# A nanobody against a 4-oxalocrotonate tautomerase family enzyme

The surface covered by this nanobody consisted of two helices and the loops beside them, a mix of small, nonpolar and charged residues. It belonged to a 4-oxalocrotonate tautomerase family enzyme from Hyphomicrobiales. All structures here were predicted, and all effects were computed from their interfaces rather than measured.

Target sequence: MTRYVAGGDGLMPLVKLNIRRGRPAELRRKILSAVQSALVETMSVPDADKFQLVNQYDEEDFVHTAAYLDMNYSRDLVMIEIIFIEGRSDEIKKSLIAAISKKIVAATGMNSDDVFLMIQEVNRTNVSFGRGVAQRAA

Starting nanobody: DVQLVESGGGVVQPGGSLRLSCVASGYTGTIYVIGWYRQAPGKEREKVAHITEDGFALYADSAKGRFTISRDESKNTVYLQMNSLRPEDTAAYYCRALVDFGVKFYWGQGTLVTVSS

Backbone model:
């Protein structure tokens, strides 16, 4: 039994980028690429292993406070959700958060205050990659 | 030491044009992002435009259609072409750059733009 199989032995995250409508497609692609690069760097995710969604919202459907915990949110705010199977340490997850912020800022010039991020962990019994099977729960 | 030196500010009448320049020196590695902020008297500093290492430009709404950011081939000089200037564009204009991957921002000393009749 090998522990390492091409195509993402452990993680295969789902990334959701929530963003206001009207932002350039290149900007959205740079954000997603930065998130993937951070996952590769900190979580050993293969670069080809991606599930990425962009959810675009009309102005009235994208609601947030102007400020929170000394962050000041501008019209550039993006809200990123990353869903993956549990098992990584708190230290690794904190490193992922920091890496995502740094890579997005470097790739886009966005203010780091405008990069909202939430990690959602799921039990391996709660994920099916298809065919009605939880492939990581065997 | 990283230095950013702005030039090209001055006094113009409404409807006029100015071209600002910012020259970066004293850095090692890559300038990932470089661009322009401005601060009018009594107001907070605000972004005007920036351009990434690979040439992707983003503009504040107030600048779109009137201002153009560009970068020379060496990537150490950035320009802001400002057309159709208005009195509300009167501000100190500052160059800002991100040089160390995601860590340090550097500022220039600023150049003054005054738009008045």

Numbering runs sequentially along each chain, without an antibody scheme. At the start, the nanobody's CDR2 laid F56 against target E26, L27 and K30 on one helix, while its H50 and T52 met target T108 at the end of the other. CDR1 and CDR3 covered the neighbouring surface around target A106. Each trial was built on, and compared with, the best design so far.

## The edge of CDR2

Trial 1 made L58M, where the binder's leucine only grazed target P24 and T108. The mutation was expected to help and was carried forward. The pose shifted, and methionine made light contact with target R23, L27, D76, T108 and M110. Its flexible, unbranched chain probably fitted more easily beside the two nonpolar members of that group.

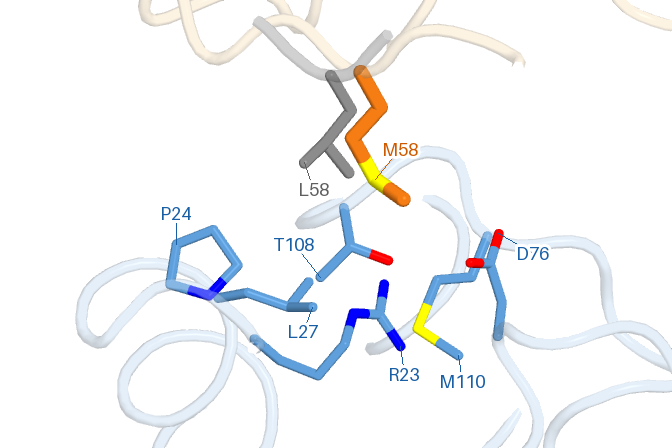
L58M, with the old side chain in gray, the new one in orange, and target R23, P24, L27, D76, T108 and M110 in blue. The close-ups each come from a single predicted structure, whose polar contacts are dashed; the text follows the consensus of the predictions, so the two can differ.

## CDR1

Trial 2 tested T30I, at a binder position with no consistent target contact. The predicted effect was neutral, and threonine stayed. Isoleucine found no lasting partner either, which probably explains the indifference.

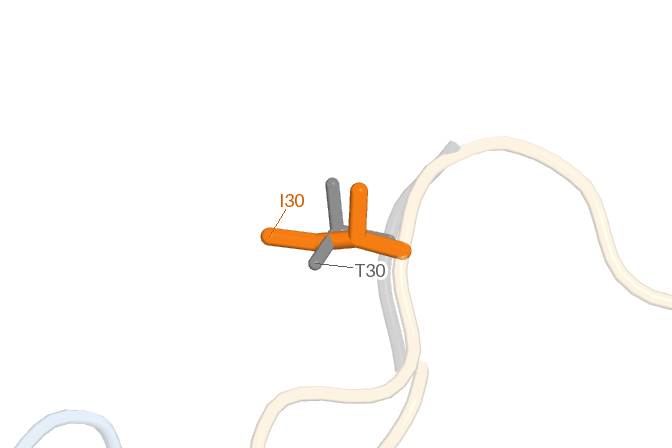
T30I, with no target residue near enough to draw.

Trial 3 made Y32L, replacing a binder ring that rested on target A106. This was expected to hurt and was dropped. Leucine only brushed A106, and binder F101 lost its contact with target K103. Those losses may have outweighed binder F56 gaining target T108 and binder D54 escaping the like charge of target E26.

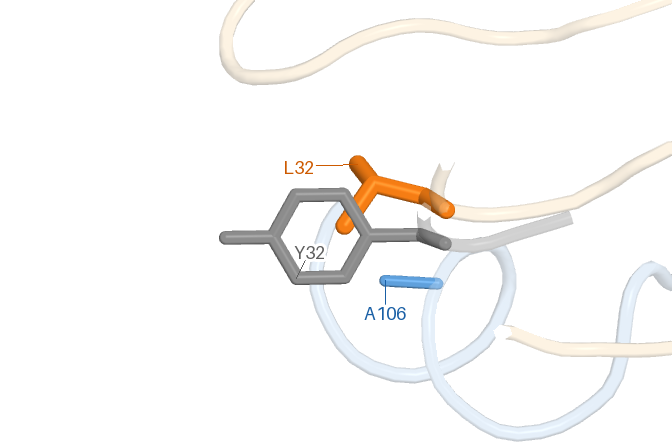
Y32L beside target A106.

In trial 4, G29F replaced a binder glycine that had no regular partner on the target. No real change was predicted, so glycine remained. The new ring also failed to engage the target. Elsewhere, binder F56 gained target T108, while binder V33 and F101 lost target A106 and K103, respectively.

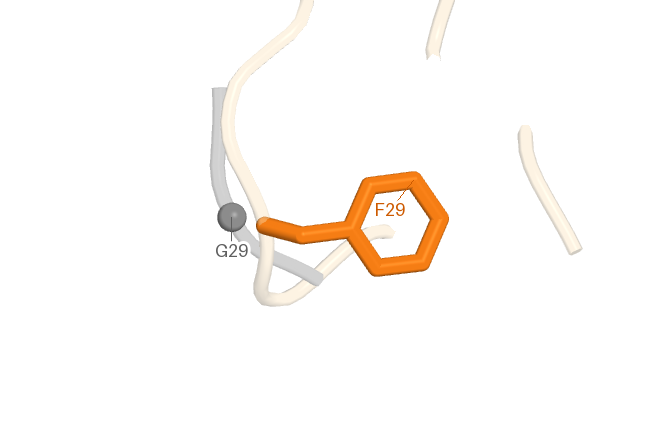
G29F, with no target residue within drawing distance.

## CDR3 and the end of the target helix

Trial 5 combined L98S+F101M+G102V. Binder F101 had lain against target K103 and A106, while L98 skimmed target V105 and A106, and binder G102 skimmed target K102. The set was expected to hurt badly and was discarded. The nanobody could no longer be placed reliably, so there were no new contacts to read. Less nonpolar cover over the helix is a plausible cause, but no single mutation can be blamed.

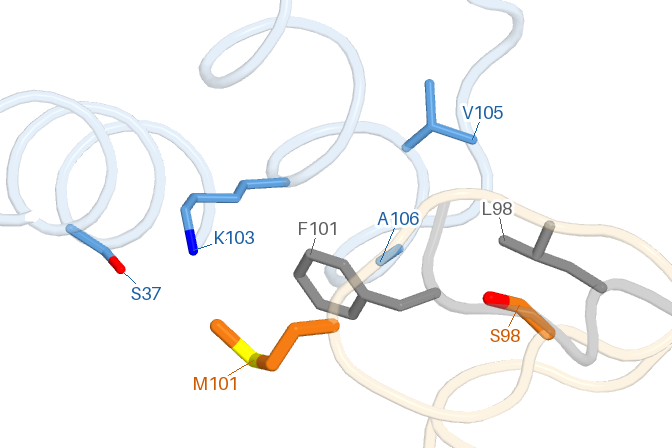
F101M and L98S with target S37, K103, V105 and A106.

Trial 6 introduced Y32F+H50T+G102E. Binder H50 had hydrogen-bonded to the backbone of target T108 and leaned on G109; binder Y32 met target A106, and binder G102 lightly touched target K102. This was expected to do considerable harm and was not kept. No dependable pose emerged. Threonine may have been too short to preserve the hydrogen bond, though the other mutations could also have contributed.

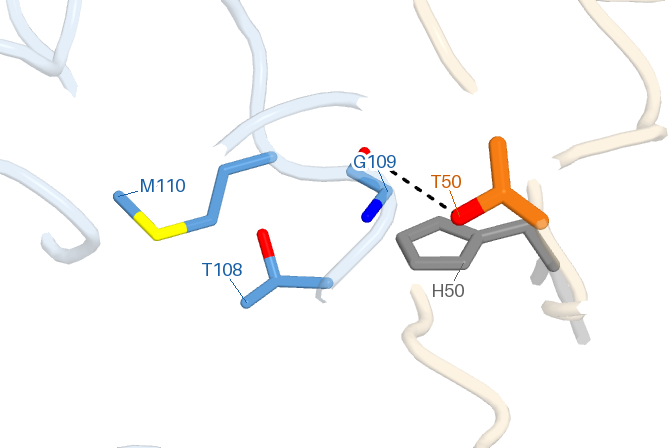
H50T with target T108, G109 and M110.

Trial 7 brought together T30I+F101R+V103F. Of the three original binder residues, only F101 steadily contacted the target, at K103 and A106. The combination was expected to help, and all three joined L58M in the best design so far. Neither I30 nor R101 held a contact, but the binder's new F103 settled against target K102, V105 and A106. Moving the aromatic ring along CDR3 may have covered the helix's nonpolar surface better, although V103F was never tested alone.

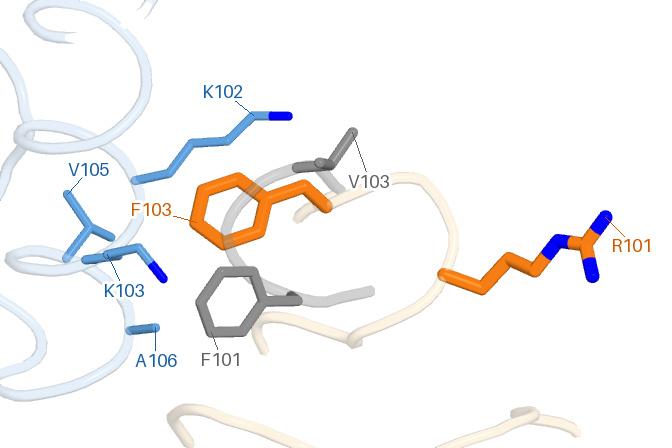
V103F and F101R with target K102, K103, V105 and A106.

## The face formed by CDR2 and its neighbours

Trial 8 made M58Y, where the binder's methionine lightly touched target R23, L27, D76, T108 and M110. It was expected to hurt severely, and methionine stayed. The variant had no trustworthy pose; a rigid, bulky ring probably could not fit where a flexible chain had.

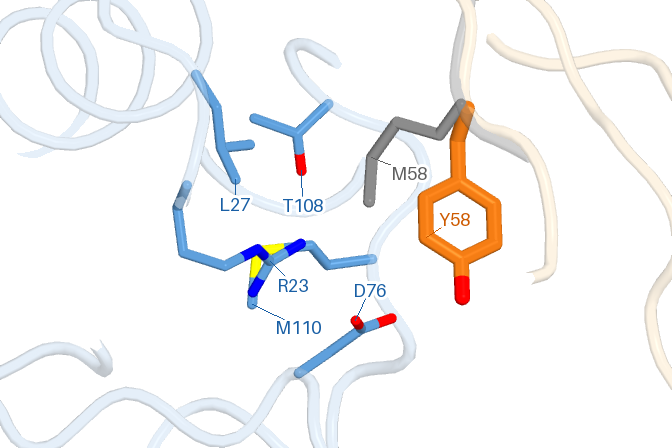
M58Y laid onto the earlier design's pose, with target R23, L27, D76, T108 and M110.

Trial 9 tested V33A+F56I+F103N. Binder V33 had covered target G109, binder F56 target E26, L27 and K30, and binder F103 target K102, V105 and A106. Together the mutations were expected to hurt greatly and were rejected. The complex could not be modelled with confidence. Shrinking three contacting side chains, and making one polar, probably removed too much packing, but their shares cannot be separated.

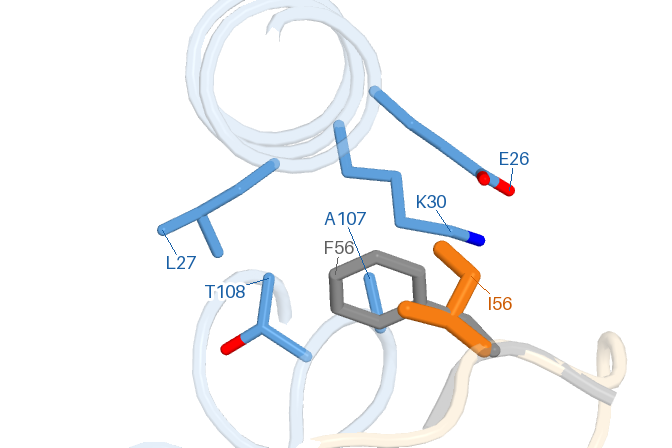
F56I superimposed on the earlier design's pose, with target E26, L27, K30, A107 and T108.

Trial 10 exchanged one ring for another at each site in Y32F+H50F+F56Y. The old binder residues had contacted, in turn, target A106, target T108 and G109, and target E26, L27 and K30. This was expected to hurt a great deal and was set aside. No reliable placement was found. Phenylalanine cannot make histidine's side-chain hydrogen bond, a possible link to trial 6, but both trials also carried Y32F, and the added hydroxyl at binder position 56 may have mattered.

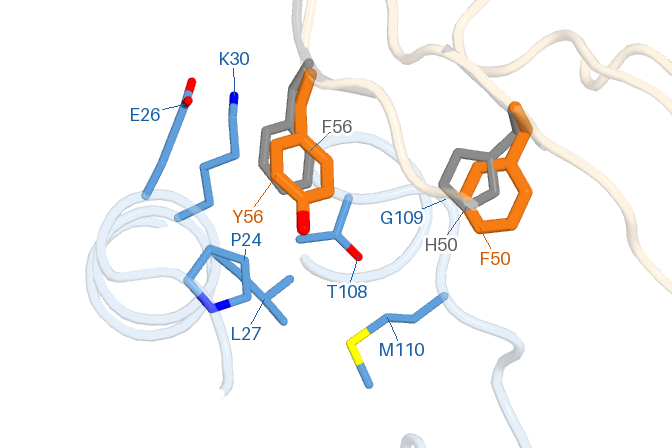
F56Y and H50F on the earlier design's pose, with target P24, E26, L27, K30, T108, G109 and M110.

## CDR1 and binder position 58

Trial 11 made Y32Q, at the binder tyrosine lying over target A106. It was expected to hurt, so tyrosine remained. Glutamine still sat against A106, so the contacts alone do not explain the result. A polar amide may be a poor partner for alanine's methyl group.

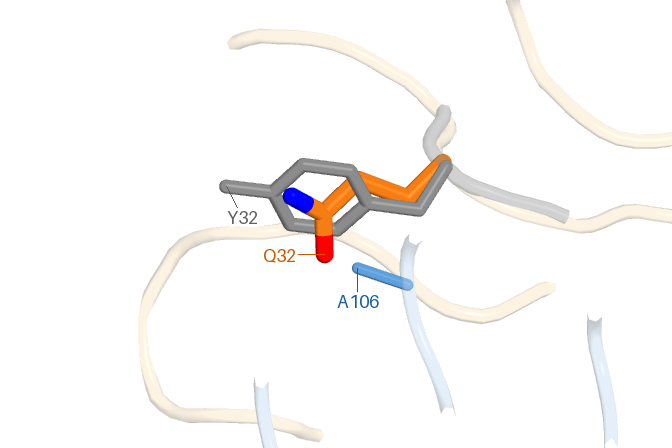
Y32Q beside target A106.

In trial 12, M58E replaced the binder methionine that skirted target R23, L27, D76, T108 and M110. The mutation was expected to hurt sharply and was dropped. No convincing pose was obtained. A negative charge near target L27, M110 and the acidic D76 was probably too costly, even with R23 nearby.

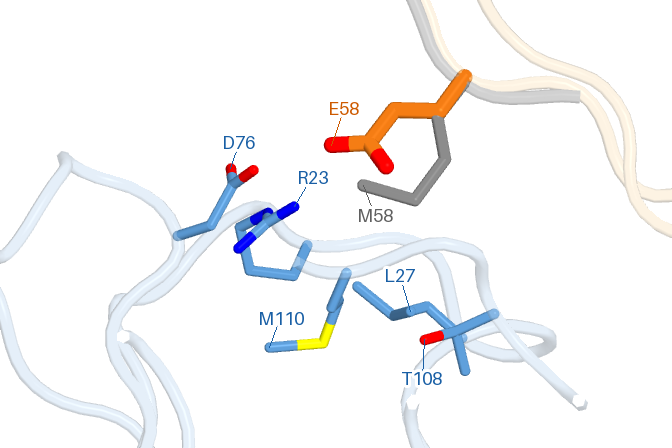
M58E laid onto the earlier design's pose, with target R23, L27, D76, T108 and M110.

Trial 13 returned to Y32L, with the binder's tyrosine still resting on target A106. This time it was expected to help, and it entered the best design so far. Leucine again only brushed A106, so that contact does not explain the reversal. The background now included T30I+F101R+V103F, and perhaps the contact between binder F101 and target K103, lost in trial 3, was simply no longer there to lose.

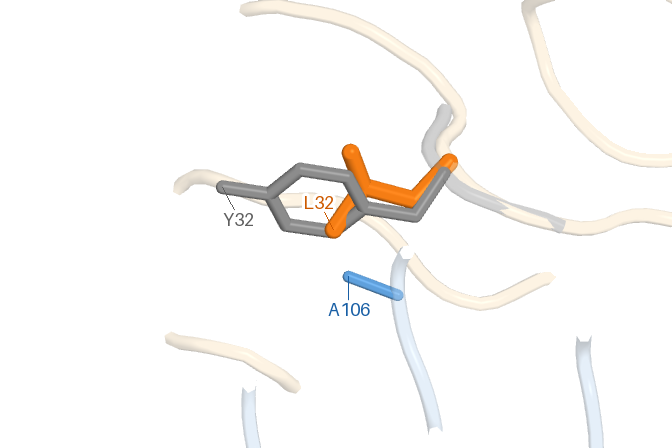
Y32L next to target A106.

Trial 14 made V33S, where the binder's valine sat against target G109. This was expected to hurt, and valine was retained. Serine scarcely reached G109; binder K47 lost its hydrogen bond to that residue's backbone, and binder F56 lost target T108. In exchange, binder L32 closed onto target A106, binder Y37 hydrogen-bonded to target N111, and K47 formed a salt bridge with target D76. Close nonpolar cover of the glycine apparently mattered more than these gains.

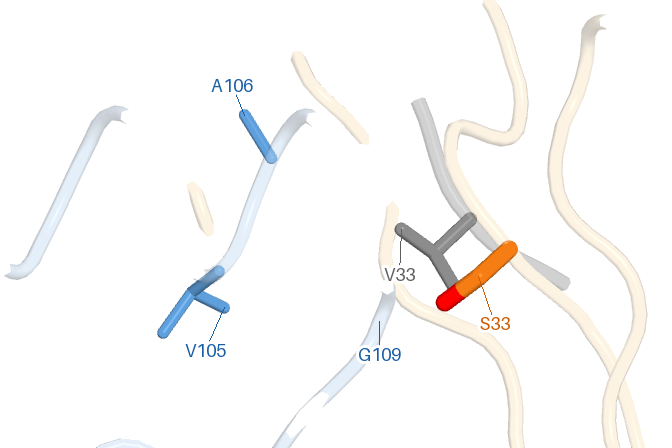
V33S with target V105, A106 and G109.

Trial 15 repeated M58E, with the binder's methionine now nestled against target L27 and M110. Again it was expected to hurt badly and was rejected. The pose was once more uncertain, consistent with a nonpolar site that tolerates a carboxylate poorly.

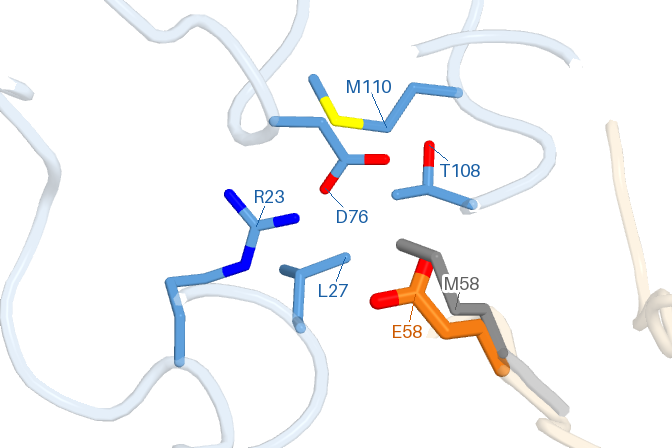
M58E with target R23, L27, D76, T108 and M110.

## The whole interface

The best design overall came from trial 13 and carried T30I+Y32L+L58M+F101R+V103F. Together these mutations were expected to help greatly relative to the start, and the interface was predicted with confidence.

Final nanobody: DVQLVESGGGVVQPGGSLRLSCVASGYTGIILVIGWYRQAPGKEREKVAHITEDGFAMYADSAKGRFTISRDESKNTVYLQMNSLRPEDTAAYYCRALVDRGFKFYWGQGTLVTVSS

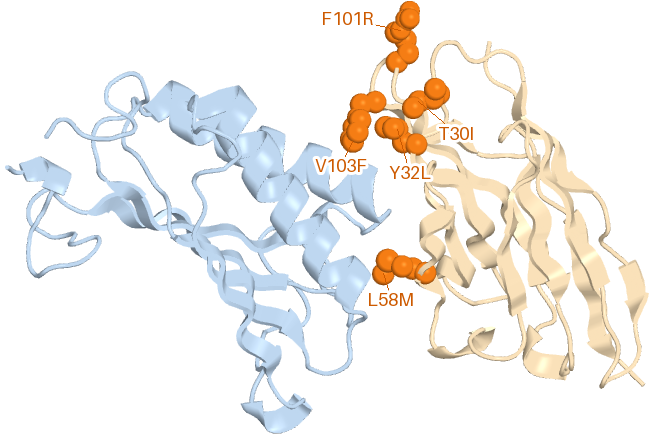
The final complex, with the target in pale blue, the binder in pale orange and side chains that differ from the start as orange spheres.

The predictions favor a binder that closely covers the helix end at target T108 and G109. Binder H50 and K47 supplied hydrogen bonds to that backbone, while V33 and T52 supplied compact packing. On either side, the favored design had aromatic rings: binder F56 over target E26, L27, K30 and T108, and binder F103 over target K102 and V105. The evidence for these rings and for H50 came only from contacts and combined mutations. Salt bridges from binder D54 to target K30 and binder D61 to target R75 completed the interface, though neither was tested.

At binder position 58, the predictions favor flexible, nonpolar methionine against target L27 and M110. At binder position 32 they favor leucine, but only in the background containing T30I+F101R+V103F. They argue against glutamate or tyrosine at 58, glutamine at 32, serine at 33, and replacing several of the main contacting side chains at once.